# Side-chain requirements of a minibinder against a Streptomycetaceae thioesterase

The target was a thioesterase from Streptomycetaceae, with the sequence: MSKELTKSFEVRWDDVDLNGHLRNTRYLEYASTARLGFLVESGWKPKDLLKAGYAAVSLGEEVAYLREILPLEVITVASRVVGLSPDGARWRFEHAFAREDGTEAAVVRTLGAWIDVRARRITAPPTGLLSALEAVRAADCEVLTSAKP

The starting minibinder had the sequence: HSPLEVYVFRVDDPDDDDDDDDDDRRYYLIVIIDEDDDKVYDFLIPEDRVNLSPEELVRLVLRQINQENRPFTLFLDDDN

This is the structural model for those sequences.
């Protein structure tokens, strides 16, 4: 069975700008929430990772706005890993936002890394988390550069 | 509302794939956990572009996510 990494959001009036469209910052927040759901479902709570000395950081984000997203719409965000270094230290997620009728409304791509907060440098994540990231890779996933030893 | 949990770390340049000279850049990494809404925010802010205490910096970051009036617990990195 394929597992789709998806999460649905009801767009609230607080999520929209003065033009009645989803705020740009909310796209990034929906994407981040979808990534958090993946981590938790994979057994990796953020506070446990922090206690173990690991933090995720977003290094860059790109958004393609394809259709307006209006208040009270339900948006389904489908997420997959489209870039991953062999050690898992660097990753790129892609989040496709679909309206209820299946129309793609936006795509968010987030480049990120795992940080060892004690050593203050990019690091490989725990092995189980690397395996979880590998399990949701897209077929055309880009190989990214690993952390320095 | 439960208080936000705000962590502040100091980290080296996370894009350290390039050969660095002696100009290593450092950043504040701010992680905000909102357990009520199941949200996590991260901010990477160059130290050399701010002349603010960690507490002042956290206030600015909370304003950016529209949480400036929400109580929070601050966890500062041990200065190691």
């Amino acid at each position: 069975m394929s597992k789709e990494l998806t999460k649905s959001f009801e767009v609230r009036w607080d999520d929209v700008d003065l033009n009645g469209h989803l705020r740009n910052t909310r796209y990034l927040e929906y994407a981040s929430t979808a990534r958090l759901g993946f981590l938790v479902e994979s057994g990796w709570k953020p506070k446990d990772l922090l206690k173990a000395g690991y933090a995720a950081v977003s290094l860059g984000e790109e958004v393609a706005y394809l259709r307006e997203i209006l208040p009270l719409e339900v948006i389904t965000v489908a997420s997959r890993v489209v870039g991953l270094s062999p050690d898992g230290a660097r990753w790129r997620f892609e989040h496709a936002f679909a309206r209820e009728d299946g129309t793609e409304a936006a795509v968010v791509r987030t480049l990120g890394a795992w940080i060892d907060v004690r050593a203050r440098r990019i690091t490989a994540p725990p092995t189980g988390l690397l395996s979880a990231l590998e399990a949701v890779r897209a077929a055309d996933c880009e190989v990214l550069t690993s952390a320095k030893p | 509302h439960s208080p936000l949990e705000v962590y502040v770390f100091r980290v080296d340049d996370p894009d350290d794939d390039d050969d660095d000279d002696d100009d290593d850049r450092r950043y504040y990494l701010i992680v905000i956990i909102d357990e009520d809404d199941d949200k996590v925010y991260d901010f990477l802010i160059p130290e050399d572009r701010v002349n603010l205490s960690p507490e002042e910096l956290v206030r600015l970051v909370l304003r950016q996510i529209n949480q400036e009036n929400r109580p929070f617990t601050l966890f500062l990195d041990d200065d190691n």

All structures and outcomes described here were predicted by computation, and none was measured experimentally.

## The binder's strands and their flanking charges

The first candidate changed binder phenylalanine 9 to tyrosine, valine 11 to leucine and isoleucine 33 to valine. On the target, the phenylalanine had rested against Leu50 and Val117, the valine against Ile115 and Arg120, and the isoleucine against Lys47. Predicted binding was weaker. Tyr9 and Leu11 kept the same partners, but the shorter Val33 lost its contact, and binder Pro14 lost a backbone hydrogen bond to target Arg90. Either loss may have contributed.

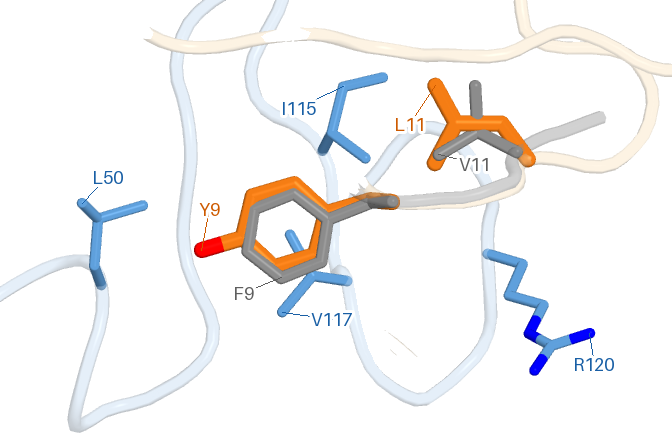
Phenylalanine 9 to tyrosine and valine 11 to leucine, with old side chains gray, new ones orange, and target Leu50, Ile115, Val117 and Arg120 blue. In every panel, a dashed line is a polar contact in that particular model; the description keeps to bonds found in a majority of the models.

The next candidate combined glutamate 35 to lysine, aspartate 38 to leucine and leucine 44 to isoleucine. Glu35 had formed a salt bridge with target Lys47, Asp38 had grazed target Thr33 and Leu36, and Leu44 had lain against target Val57. Predicted binding was far weaker, and the binder could not be placed reliably. Setting one lysine against another was a plausible cause.

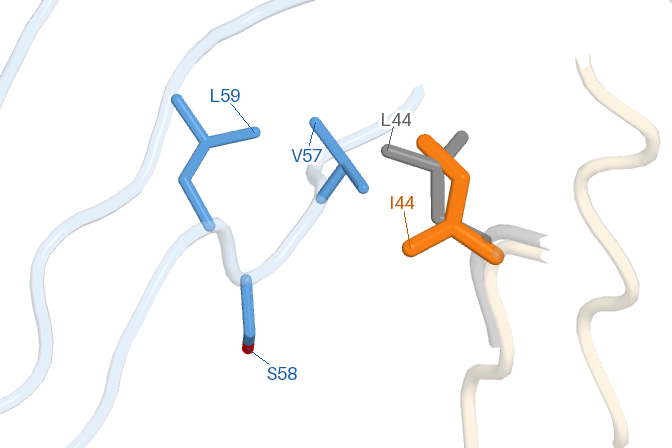
Leucine 44 to isoleucine, overlaid on the earlier design's pose, with target Val57, Ser58 and Leu59.

Valine 11 to tryptophan was then tried with arginine 26 to glutamate and lysine 39 to asparagine. Binder Val11 had touched target Ile115 and Arg120, with binder Arg26 close to the latter. Lys39 had paired with target Glu29, near the target's own Arg26. The set was expected to reduce affinity sharply, and no dependable complex emerged. Tryptophan's bulk or the lost salt bridge may have outweighed any relief of charge repulsion.

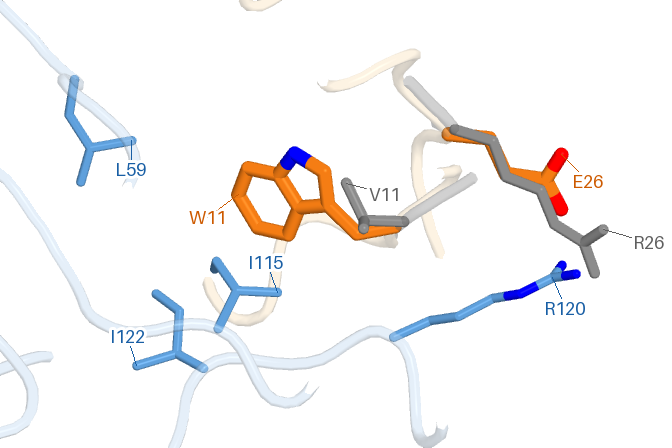
Valine 11 to tryptophan and arginine 26 to glutamate, with target Ile115, Arg120 and Ile122.

The fourth candidate changed aspartate 15 to valine, glutamate 35 to glutamine and aspartate 42 to histidine. Asp15 had brushed target Leu59 and Arg90, and Glu35 had paired with target Lys47. Asp42 had touched target Val57 and hydrogen-bonded to the backbone and side chain of target Ser58. Predicted binding was much weaker, with an uncertain pose. Histidine probably could not reproduce the carboxylate's hydrogen bonds, although its effect was not isolated.

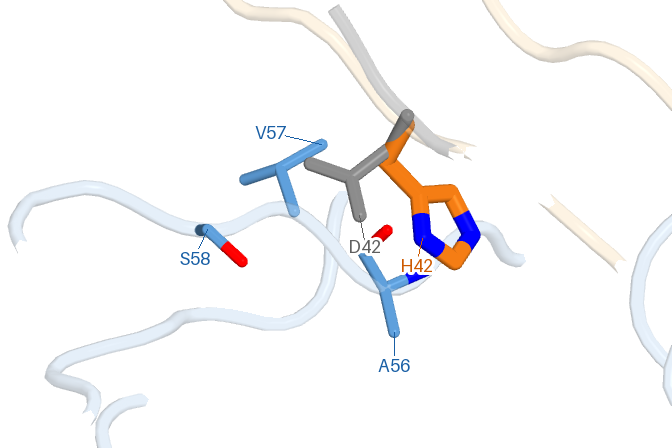
Aspartate 42 to histidine, with target Ala56, Val57 and Ser58.

Phenylalanine 9 to proline came with arginine 10 to phenylalanine and aspartate 77 to alanine. Phe9 had covered target Leu50 and Val117, while the other two had only skimmed target Arg120 and Val117, respectively. These mutations were predicted to diminish binding greatly, leaving no clear docking position. Proline lacks a backbone amide hydrogen and may have disrupted the first strand.

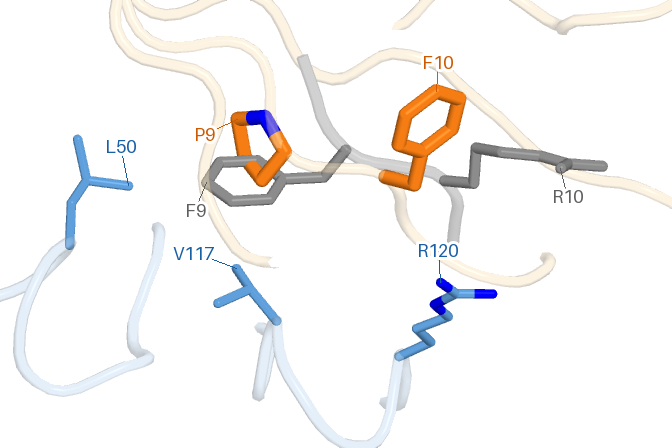
Phenylalanine 9 to proline and arginine 10 to phenylalanine, with target Leu50, Val117 and Arg120.

## The hydrophobic patch and its rim

A single mutation, leucine 29 to tyrosine, altered a second-strand residue seated against target Val57 and Ile115. Predicted binding was far weaker, and no reliable contacts could be assigned. This aliphatic patch probably could not accommodate a larger ring with a polar tip.

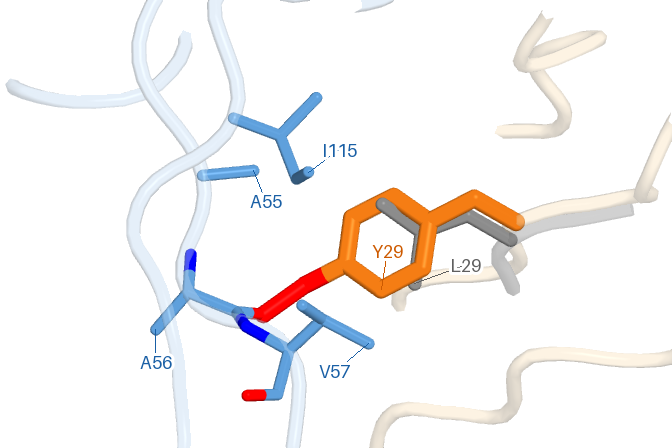
Leucine 29 to tyrosine, with target Ala55, Ala56, Val57 and Ile115.

The seventh candidate carried phenylalanine 9 to leucine, aspartate 12 to lysine and aspartate 17 to threonine. Phe9 had contacted target Leu50 and Val117, Asp12 had hydrogen-bonded backbone to backbone with target Arg120, and Asp17 had paired with target Arg90. The combination was expected to reduce affinity severely, and the pose was unresolved. Losing acids and adding a lysine likely suited this arginine-rich surface poorly.

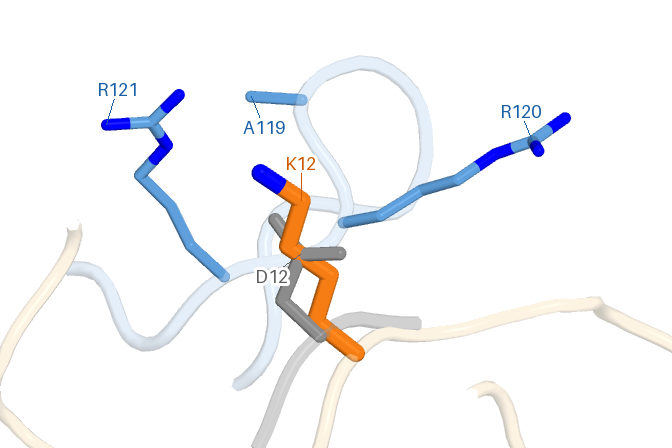
Aspartate 12 to lysine, with target Ala119, Arg120 and Arg121.

Tyrosine 7 to glutamate, glutamate 35 to serine and lysine 39 to arginine followed. The original residues had engaged target Leu50, Lys47 and Glu29, respectively. Predicted binding was much weaker, with no trustworthy arrangement of the chains. Placing a charge beside a leucine while removing the salt bridge to target Lys47 could account for this.

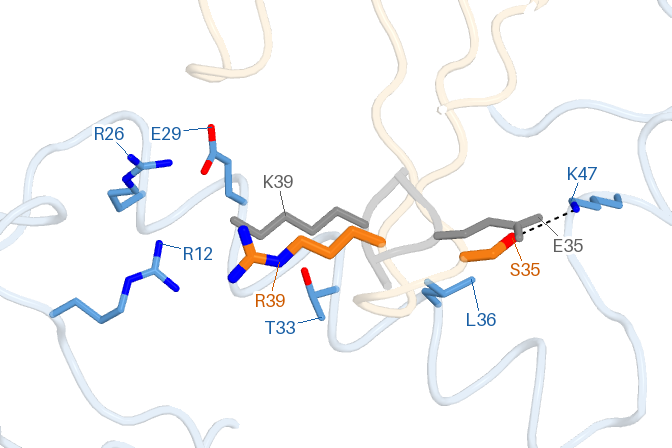
Lysine 39 to arginine and glutamate 35 to serine, with target Arg26, Glu29 and Lys47.

The ninth candidate changed valine 11 to isoleucine, leucine 29 to asparagine and glutamate 35 to aspartate. Val11 and Leu29 had both leaned on target Ile115, and Glu35 had reached target Lys47. The mutations were predicted to diminish binding drastically, and the binder's placement was uncertain. A polar asparagine on the hydrophobic patch was a likely cause, though the shortened acid might also have mattered.

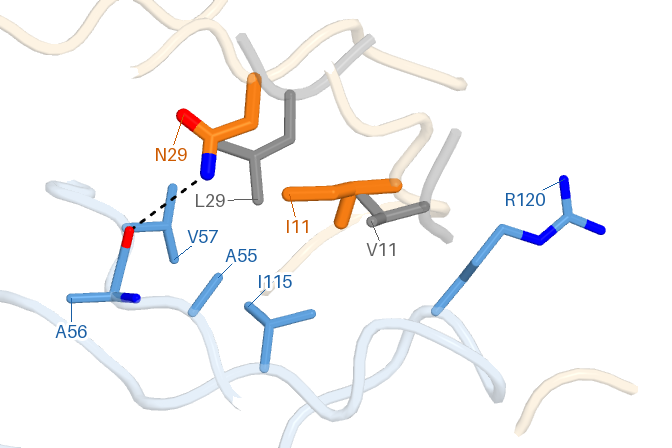
Leucine 29 to asparagine and valine 11 to isoleucine, with target Val57, Ile115 and Arg120.

Valine 11 to isoleucine was next made alone, at the contact with target Ile115 and Arg120. Predicted binding was stronger, and this candidate replaced the starting sequence as the working design. Ile11 kept both partners, and its extra carbon probably filled the space better, although binder Asp17 lost its salt bridge to target Arg90. The preceding result therefore seemed due to Asn29, Asp35 or both.

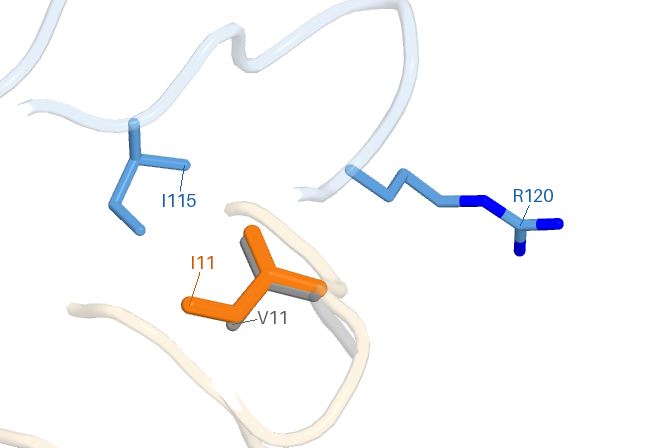
Valine 11 to isoleucine, with target Ile115 and Arg120.

On this background, glutamate 5 to methionine joined phenylalanine 9 to asparagine and arginine 10 to serine. Glu5 had formed a salt bridge with target Lys47, Phe9 had spanned target Leu50 and Val117, and Arg10 had grazed target Arg120. Predicted binding was far weaker, without a well-defined complex. Removing both an ion pair and a hydrophobic ring plausibly loosened the first strand's hold.

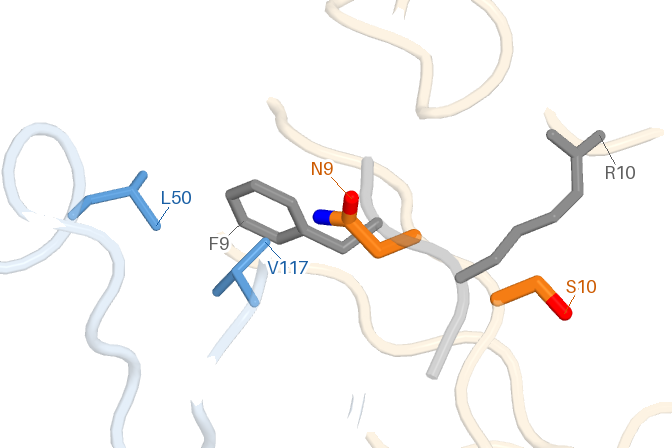
Phenylalanine 9 to asparagine and arginine 10 to serine, with target Leu50 and Val117.

Aspartate 38 to glycine altered a third-strand residue in marginal contact with target Thr33 and Leu36. It was expected to reduce affinity. Gly38 brushed only the leucine, a difference too small to explain much; glycine's flexibility may instead have destabilized the strand.

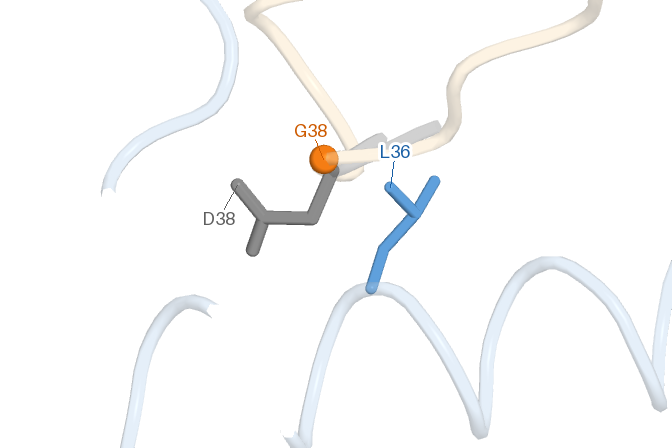
Aspartate 38 to glycine, with target Leu36.

## The first strand and the acidic loop

The thirteenth candidate combined aspartate 12 to tyrosine, aspartate 13 to asparagine and valine 31 to isoleucine. Asp12 had lain along target Arg120, Asp13 had lacked a steady partner, and Val31 had skimmed target Leu50. The set was predicted to boost binding, and all three mutations entered the working design. Tyr12 retained the backbone hydrogen bond and also reached target Arg121, while Ile31 additionally grazed target Ala56. Binder Asp15 settled against target Leu59, and binder Pro14 left target Ile122. An aromatic ring lying against arginine side chains may have helped, but no mutation could be credited alone.

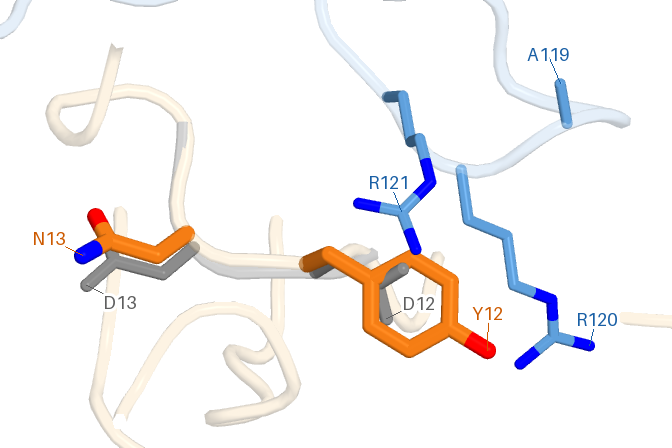
Aspartate 12 to tyrosine and aspartate 13 to asparagine, with target Ala119, Arg120 and Arg121.

Phenylalanine 9 to tyrosine was then tried by itself, facing target Leu50 and Val117. Predicted binding was essentially unchanged, and Phe9 was retained. The tyrosine made the same contacts, suggesting that its hydroxyl mattered little and that the first candidate had suffered from its other mutations.

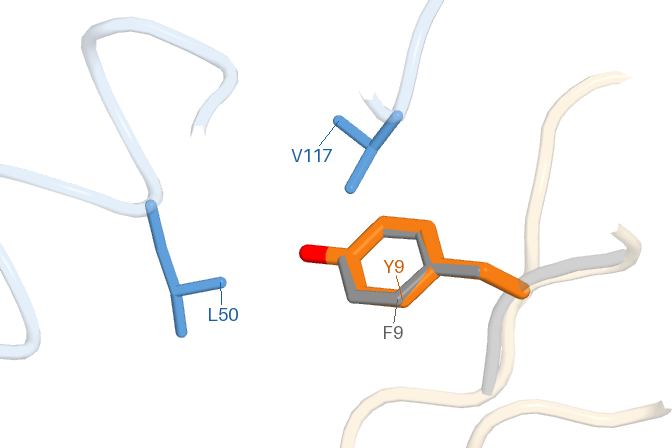
Phenylalanine 9 to tyrosine, with target Leu50 and Val117.

Tyrosine 7 to leucine replaced the neighbouring ring on target Leu50. The mutation was predicted to diminish binding. Leu7 still touched that residue, and binder Glu35 gained packing against target Lys47, so the contacts did not explain the result. The broader ring may have covered the surface better.

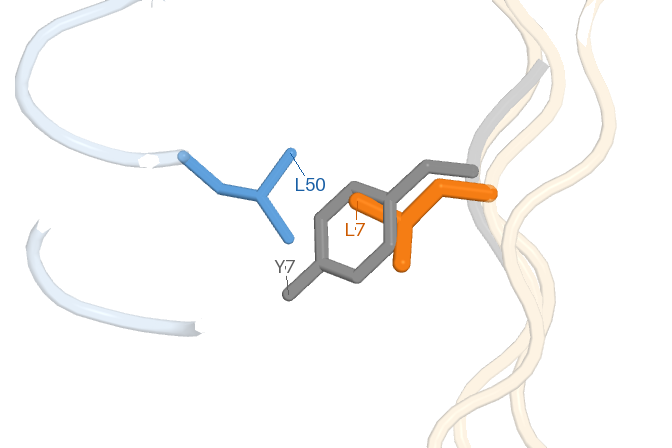
Tyrosine 7 to leucine, with target Leu50.

In the loop, aspartate 16 to proline accompanied aspartate 19 to isoleucine and aspartate 23 to proline. Asp16 had lightly touched target Arg90 and Lys148, Asp19 had grazed the same lysine, and Asp23 had made no lasting contact. These mutations were expected to enhance affinity and were carried into the working design. Pro16 rested against target Arg90, the Pro23 backbone hydrogen-bonded to target Arg121, and Ile19 had no steady partner. The prolines may have stiffened the loop, and fewer aspartates may have eased its internal repulsion.

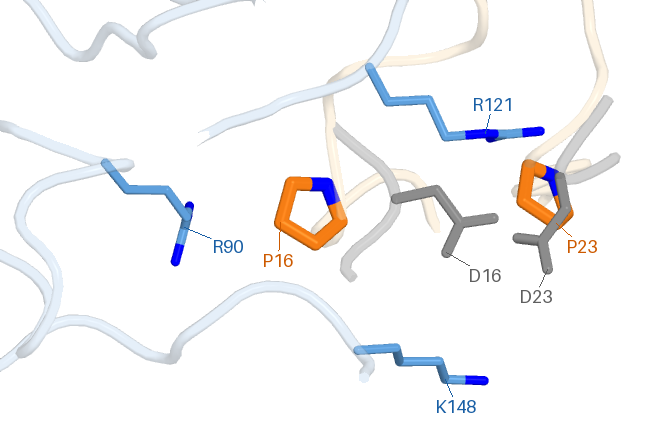
Aspartate 16 to proline and aspartate 23 to proline, with target Arg90, Arg121 and Lys148.

Another candidate changed tyrosine 7 to tryptophan, proline 14 to aspartate and aspartate 17 to glutamate. Tyr7 had contacted target Leu50, Pro14 had contacted target Leu59, and Asp17 had by then regained its salt bridge to target Arg90. Predicted binding was much weaker. Trp7 kept its partner, but Asp14 paired with target Arg121 and Glu17 moved to target Ser146 and Ala147. Binder Asp18 and Asp77 gained contacts with target Ile122 and Arg120, respectively. However, binder Tyr12 and Pro23 lost target Arg121, and binder Pro16 lost target Arg90. The loop had apparently rearranged, at a cost that its new salt bridges did not repay.

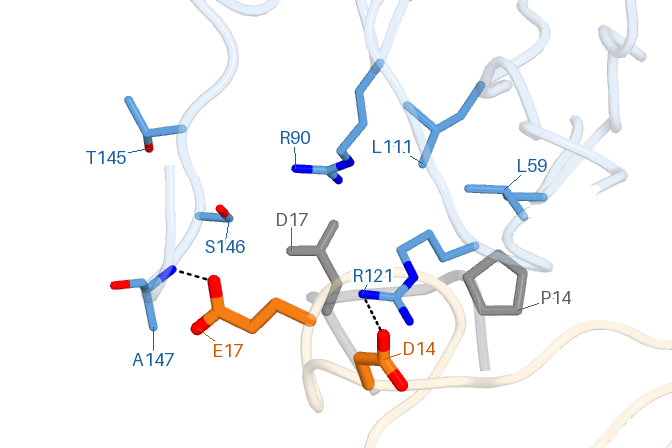
Aspartate 17 to glutamate and proline 14 to aspartate, with target Leu59, Arg90, Arg121, Ser146 and Ala147.

## The interface as a whole

The best design carried Ile11, Tyr12, Asn13, Pro16, Ile19, Pro23 and Ile31, and its predicted binding was far stronger than that of the starting design, with a confidently modelled interface. Its sequence was: HSPLEVYVFRIYNPDPDDIDDDPDRRYYLIIIIDEDDDKVYDFLIPEDRVNLSPEELVRLVLRQINQENRPFTLFLDDDN

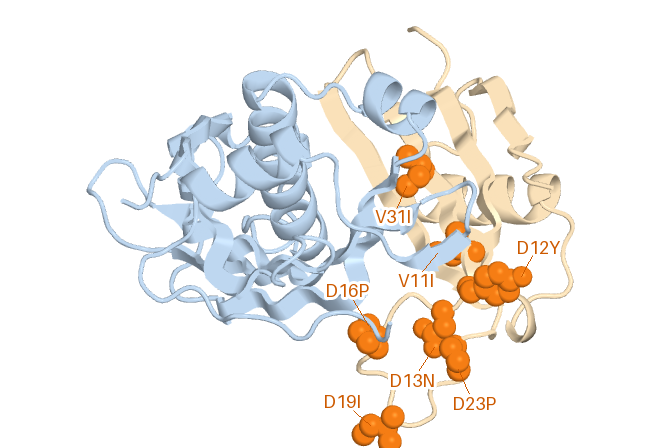
The final complex, with the target pale blue, the binder pale orange and the mutated side chains as orange spheres.

The predictions favored closely fitted hydrophobic side chains on the binder: leucine at 29 against target Val57 and Ile115, isoleucine at 11 beside it, tyrosine at 7 over target Leu50, and phenylalanine or tyrosine at 9. Around these, the best design kept binder Asp42 on target Ser58, binder Glu5 and Glu35 on target Lys47, and binder Lys39 on target Glu29, although none of these polar residues was varied alone. Facing target Arg90, Arg120 and Arg121, the favored combinations supplied a tyrosine at 12 and a proline-rich loop that retained Pro14 and Asp17.

The predictions argued directly against tyrosine at binder position 29, leucine at 7 and glycine at 38. With less certainty, because the mutations came in groups, they also disfavored asparagine at 9 or 29, proline at 9, tryptophan at 11, and lysines facing the target's positive charges.